Engineer: The target is the SSB domain of single-stranded DNA-binding protein 1 from Staphylococcus aureus.

Target sequence: MLNRVVLVGRLTKDPEYRTTPSGVSVATFTLAVNRTFTNAQGEREADFINCVVFRRQADNVNNYLSKGSLAGVDGRLQSRNYENQEGRRVFVTEVVCDSVQFLE

Starting minibinder: SEEAKEIYEDEEAKKAIRKIIEAVKKGESEEKLEKIVKEAAKELHGDPDQFVYVIKPEDTSGMDEAKERLLRRLLRKLLKLVIELEKEEESSSQ

Backbone model:
């Protein structure tokens, strides 16, 4: 159970949906998690947590969630990388969701 | 340039989730586990209605697979309850 993330946050925008070449449904979304305090400037800081979910839950996320939706996620914290359009290696930290909880 | 970002873990979420983990380790009854999860949900919904915690290896040290499955079920229940409490509050307050 290493690196299991438990979080509740709000979507910063509508989910993005696609299918892999092998036909697997994929949804990606970002959750904002506001901190419980304000900084010295009176601003409440937030963390932005990238989430990815597969298969049937990806369909559910795409169908039922939108910008501002409240969602609960449990899953694994995972680092991945890819080469961007400029040829640079980019590292992204994301939660691979085991479950996404929300009210319809 | 990209800088590594640390996830700021919510201290109240840490306390609440660790209580659930310890109760599972102790083998508490399902009735007690339900009460602990409900109390945790009440502690975690509110302003802000958001939190994050990353479960560490030391938190689950000594759990067998059955206890880990139970914990995952309880965590999903916790998340569902927090969301339900927030939605109820929005409906009745606004």

Analyst: All structures and binding effects here are computed predictions; none is measured in a laboratory.

Engineer: What is your verdict on the binder swaps D10Y+Y53F+L79Y: a help, a hindrance, or neither?

Analyst: A large predicted hindrance, so the starting design remains the parent, our best so far. Its L79, on helix 3, rests against target V6, G72, V73, D74 and Q101. Strand residue Y53 pairs backbones with target V6, and loop residue D10 grazes target T36. Tyrosine may be too bulky at 79, but the mutant has no reliable placement to confirm that.

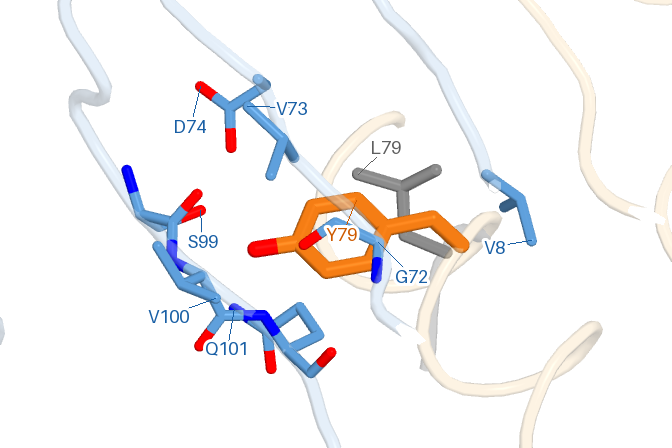
L79Y overlaid on the parent's pose, with the old side chain gray, the new one orange, and target residues including G72, D74 and Q101 blue. The close-ups each come from a single predicted structure, whose polar contacts are dashed; the description keeps to bonds found in a majority of the models.

Engineer: Is P48T+Q50W+E68T an improvement or a regression over the parent?

Analyst: A steep regression, as modelled. In the loop before the binder's strand, Q50 hydrogen-bonds to the backbone of target N34. Tryptophan reaches target R10 and L70 but gives up that bond, and the extra surface may not compensate. T48 still meets target T36, while T68 on helix 3 lets go of target M1.

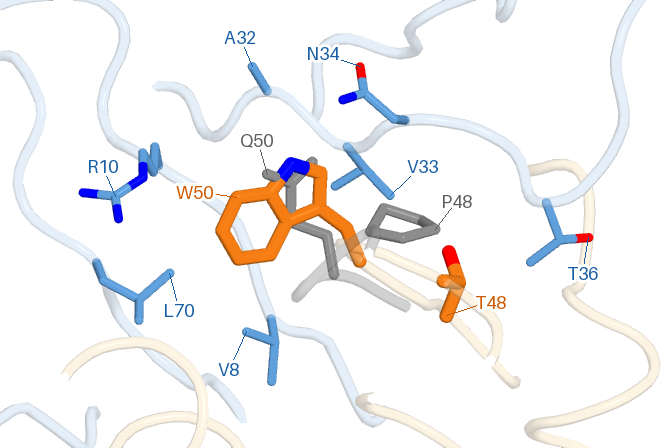
Q50W and P48T with target R10, N34, T36 and L70.

Engineer: Tell me if Y8W+I17V+L79N compromises binding.

Analyst: Yes, predicted binding is badly compromised. The binder's loop residue W8 keeps target F37 but loses target R35 and D47, and V17 on helix 1 leaves target V6. N79 hydrogen-bonds to the backbone of target V73 but also leaves V6, a nonpolar neighbor that probably suits an amide poorly.

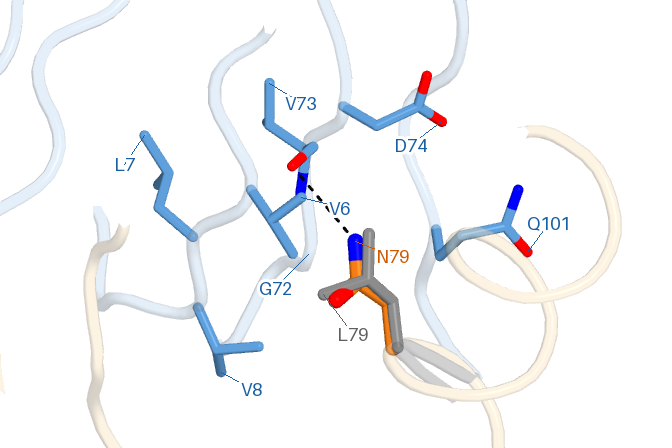
L79N with target V6, G72, V73 and Q101.

Engineer: Is the binder worse than the parent after L71I+I83V+E86M?

Analyst: Yes, it is expected to bind far worse. All three lie on helix 3. The shorter V83 keeps target F102 and L103 but loses L70, A71 and Q101. Uncharged M86 packs against target V8 and L70 but cannot form the salt bridge to target R10. Position 71 shifts from target M1 to L2.

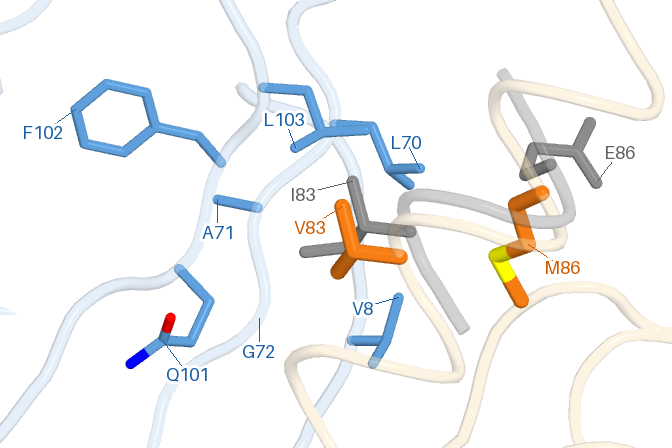
I83V and E86M with target V8, L70, F102 and L103.

Engineer: Is L71K+R72N+E86Q a help, a hindrance, or neither?

Analyst: A major hindrance in the prediction, with no dependable bound arrangement. In the parent, these helix 3 residues touch target M1, R4 and R10, respectively. Removing a positive charge beside target R4 looks attractive, but losing a nonpolar partner for M1 and the acid that pairs with R10 may outweigh it.

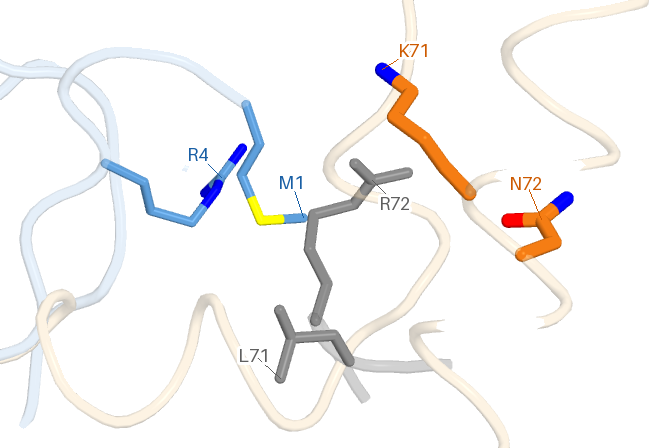
R72N and L71K overlaid on the parent's pose, beside target M1 and R4.

Engineer: Does D49F+Y53F+I83M improve on the parent or regress?

Analyst: It regresses sharply in computed binding. The binder's loop position 49 trades its salt bridge with target R10 for packing against target L70. F53 keeps its backbone bond, and M83 keeps isoleucine's neighbors. Elsewhere, binder Y8 loses target D47 and binder I17 loses target V6. These changes don't clearly explain so large a drop.

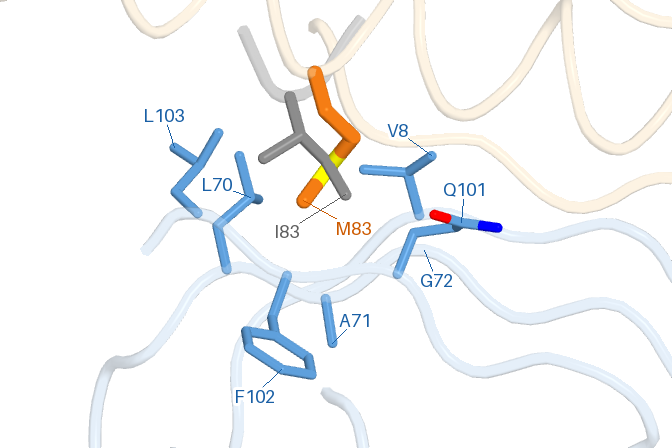
I83M with target L70, A71, Q101, F102 and L103.

Engineer: Tell me whether R72K+K80P+E90F weakens binding.

Analyst: Yes, the predicted loss is severe, and the binder's placement becomes uncertain. The parent's K80 only brushes target Q101, but proline lacks the backbone NH a helix needs and could distort helix 3. E90F also removes an acid paired with target R10, whereas R72K keeps the charge near target R4.

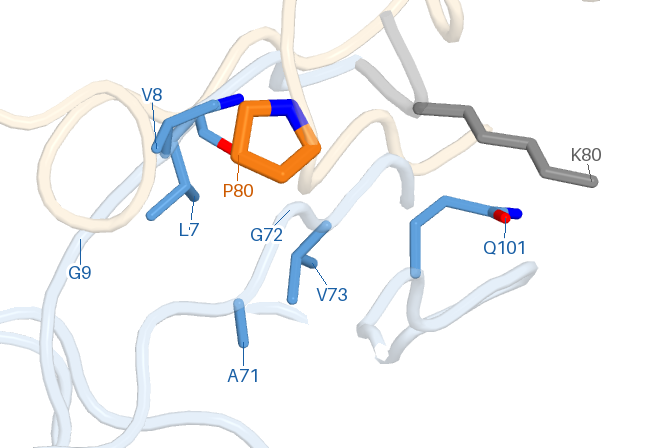
K80P overlaid on the parent's pose, with target V8, G72 and Q101.

Engineer: Does D10N+I17L+I83W make a worse binder than the parent?

Analyst: Yes, a much worse one, as modelled. The binder's N10 gains a hydrogen bond to target T36, but L17 loses target V6. W83 leaves target L70, A71 and Q101 and lies against F102, L103 and E104, suggesting that its ring cannot fit where isoleucine sits.

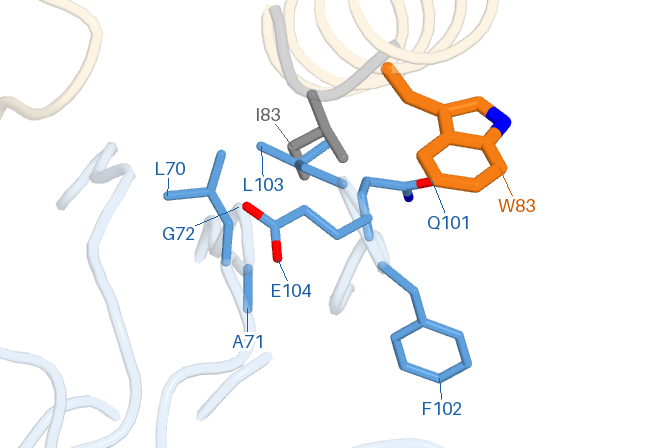
I83W with target L70, F102, L103 and E104.

Engineer: Your verdict on I7L+I55E+L79N: help, hindrance, or neither?

Analyst: A large computed hindrance, without a trustworthy complex. The parent's loop residue I7 touches target I49 and L77. Its I55, just past the strand, pairs backbones with target R4 and packs against R4 and V6. Polar groups at both 55 and 79 plausibly deprive target V6 of nonpolar cover.

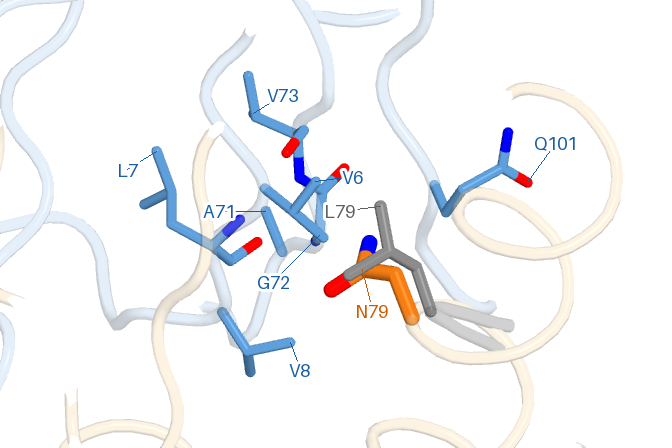
L79N overlaid on the parent's pose, with target V6, G72 and V73.

Engineer: In terms of binding, is E3P+R72K+L79V an improvement or a regression?

Analyst: A predicted improvement, and this mutant becomes the parent. The binder's V79 keeps target V6 and G72 with a smaller footprint, K72 adds target L2, and loop residue P3 skims target F91. Binder R76 now meets target D74, and binder D10 hydrogen-bonds to target T36. Valine may let helix 3 settle better, though no swap is isolated. Among the contacts lost is binder D49's salt bridge to target R10, so that pairing seems dispensable.

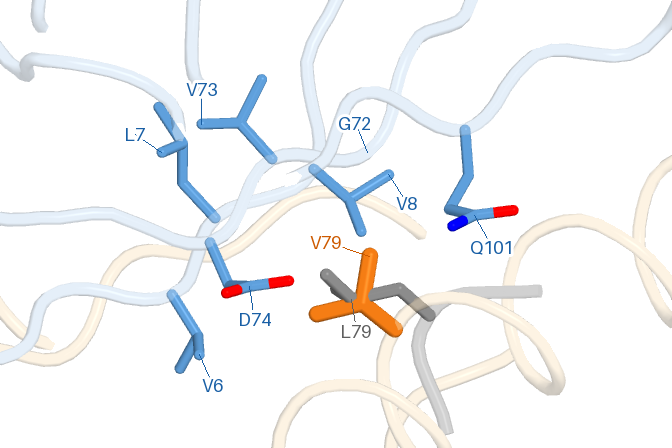
L79V with target V6, G72, D74 and Q101.

Engineer: Tell me if P48A+I55D+E68D compromises the new parent's binding.

Analyst: Yes, heavily, by the prediction, which finds no settled pose. The parent's P48 rests on target T36, its E68 lightly touches target M1 and L2, and its I55 packs against target L2 and R4. An acid near that arginine sounds complementary, but aspartate probably cannot replace the nonpolar packing at 55.

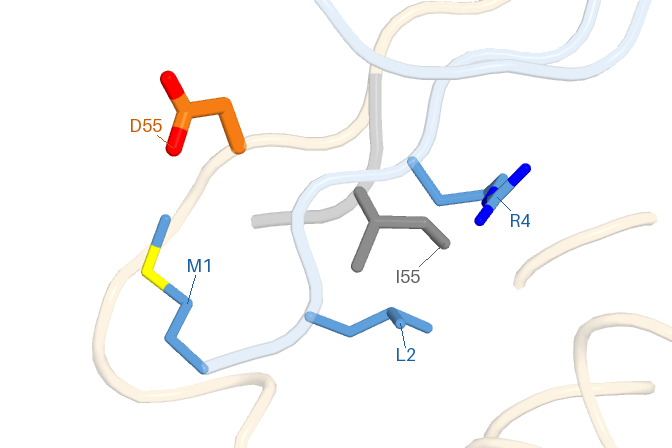
I55D overlaid on the parent's pose, beside target M1, L2 and R4.

Engineer: Is the binder worse after K5E+G46A+K72R?

Analyst: No, it is predicted to bind about the same, and the parent stays. Binder loop positions 5 and 46 make no lasting target contact before or after. R72 loses target L2 but still lies against target R4. This reversal suggests that either basic residue serves, and that R72K contributes little to the earlier gain.

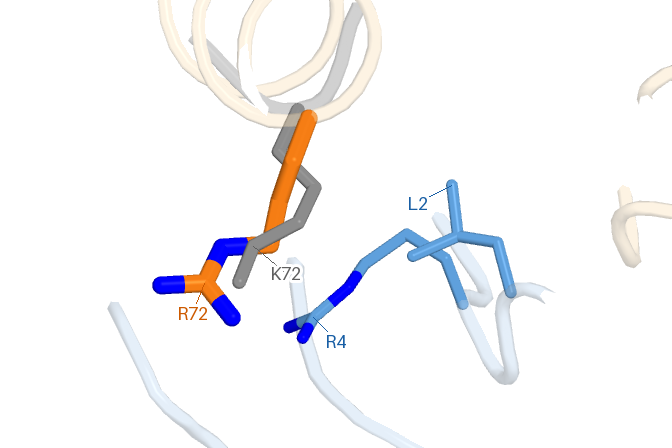
K72R with target L2 and R4.

Engineer: Would you call D47Y+L75Q+E90Y a help, a hindrance, or neither?

Analyst: A serious hindrance, as computed, with no convincing placement. In this parent, loop residue D47 has no stable target contact and E90 just grazes target L103, while L75 on helix 3 covers target V6. That makes polar Q75 a reasonable suspect, though the tyrosines may contribute.

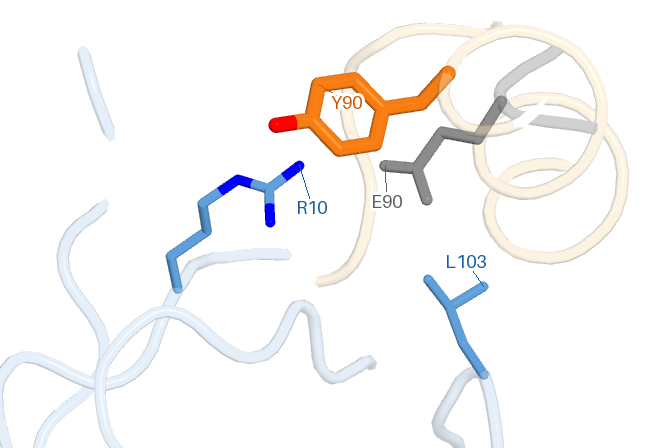
E90Y overlaid on the parent's pose, with target R10 and L103.

Engineer: Is D49G+V52A+I55V a step forward or back?

Analyst: A step forward in predicted binding, so these swaps join the parent. The binder's G49 brushes target V8, as aspartate does. Strand residue A52 exchanges packing on target L7 for light contact with target V6, L7, V33 and I49, and V55 keeps the backbone bond to target R4. Binder Y8 loses target F37 and D47, but binder P48 gains target N34 and R35, and D10 bonds to the backbone of target T36. Smaller side chains may together let the loops seat better.

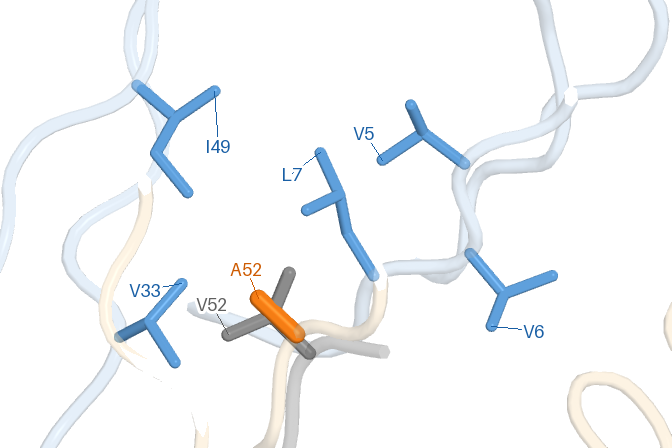
V52A with target V6, L7, V33 and I49.

Engineer: Tell me whether D47P+L75Y+K80G hurts binding.

Analyst: Yes, modelled binding is weaker. The current parent's D47 forms a salt bridge with target R44, which proline cannot make, and binder D10 also loses its hold on target T36. Y75 still covers target V6, and G80 still skims target Q101, although glycine could loosen the helix.

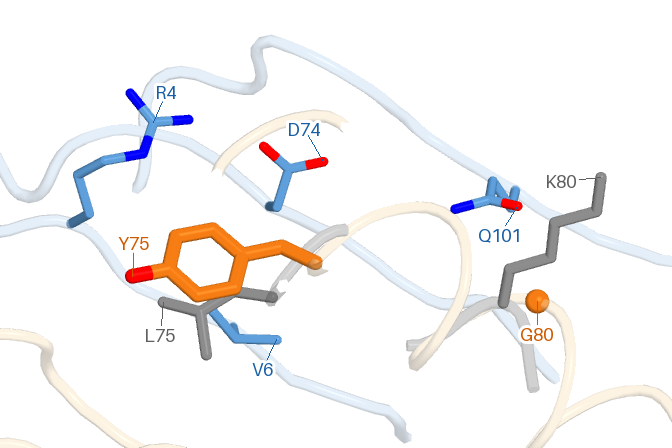
L75Y and K80G with target R4, V6, D74 and Q101.

Engineer: Does A52W+Y53V+V55E bind worse than the parent?

Analyst: Yes, far worse in the prediction, and no reliable complex emerges. The parent's Y53 and V55 pair backbones with target V6 and R4, and its A52 sits close to target L7 and V33. Tryptophan may crowd that pairing, while glutamate again puts a charge where a nonpolar side chain packs.

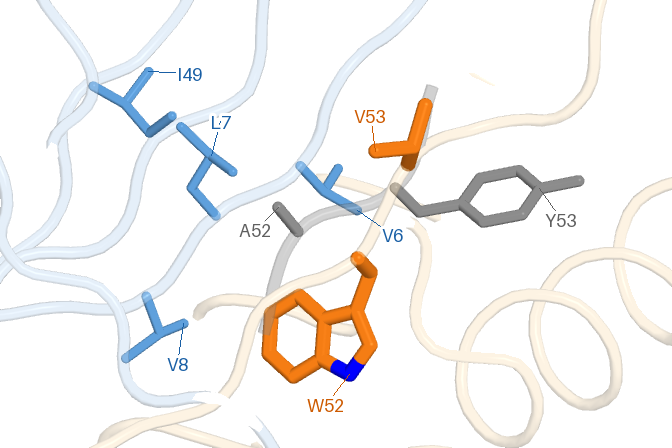
A52W and Y53V overlaid on the parent's pose, with target V6, L7, V8 and I49.

Engineer: Does I17V+D47N+R76Q help, hinder, or do neither?

Analyst: It is expected to hinder. The binder's N47 loses the salt bridge to target R44, and Q76 on helix 3 replaces the one to target D74 with a hydrogen bond. V17 loses a faint touch on target V6. Neutral amides seem poor substitutes for these charge pairs, though their effects can't be separated.

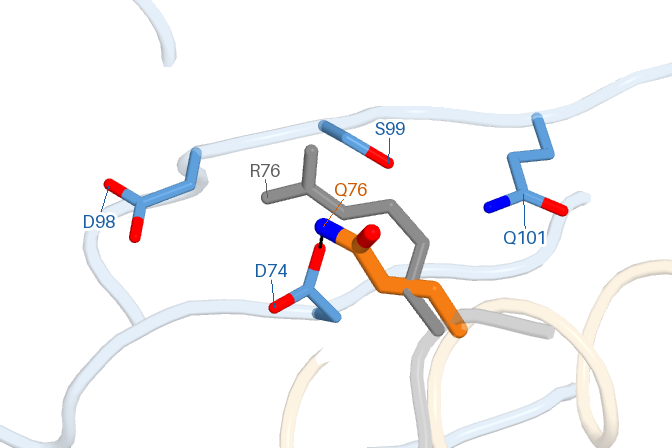
R76Q with target D74, D98, S99 and Q101.

Engineer: Is F51A+L71G+K87Y an improvement or a regression?

Analyst: A large predicted regression. The binder's strand residue A51 keeps its backbone bond to target V8 but loses the ring's packing there, and G71 loses target L2. On helix 3, Y87 adds target L70 alongside L103, apparently too little to repay the lost nonpolar contact.

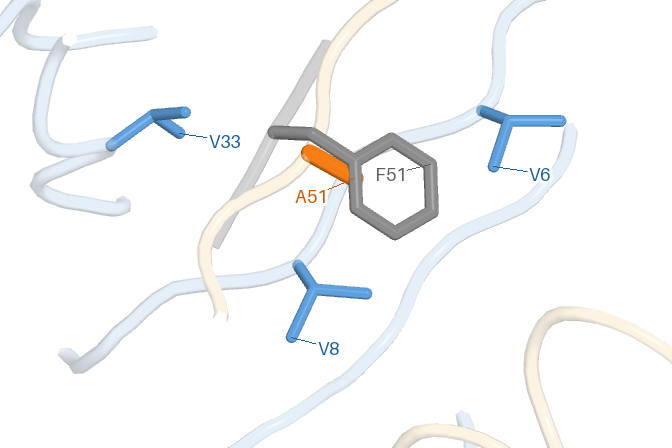
F51A with target V6, V8 and V33.

Engineer: Which design comes out best overall?

Analyst: The one carrying E3P+R72K+L79V and D49G+V52A+I55V. It is predicted to bind far better than the start, with a confidently modelled interface.

Final sequence: SEPAKEIYEDEEAKKAIRKIIEAVKKGESEEKLEKIVKEAAKELHGDPGQFAYVVKPEDTSGMDEAKERLLKRLLRKLVKLVIELEKEEESSSQ

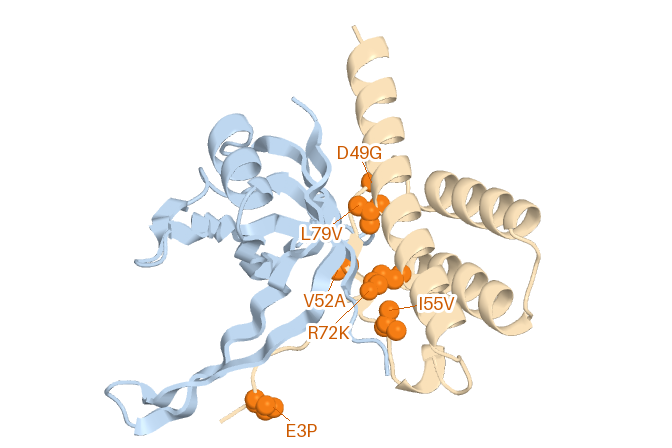
The final complex, with the target pale blue, the binder pale orange, and side chains that differ from the start as orange spheres.

Engineer: What does this target want from a binder?

Analyst: The predictions favor a strand whose backbone, at binder positions 51, 53 and 55, pairs with target V8, V6 and R4. They prefer phenylalanine at 51, a small residue at 52, and a branched nonpolar one at 55. Alongside, helix 3 supplies aliphatic side chains: L71 against target L2, L75 and compact V79 against target V6, and I83 among target L70, A71 and L103.

Around that core, they favor polar partners: binder Q50 for target N34, binder D10 for target T36, acids at 47 and 90 for target R44 and R10, and arginine at 76 for target D74.

Because the swaps come in groups, each preference is an inference. With that caution, the predictions argue against acids at binder position 55, polar or aromatic residues at 79, tryptophan at 50, 52 or 83, trimming 51 or 83, and proline or glycine within helix 3.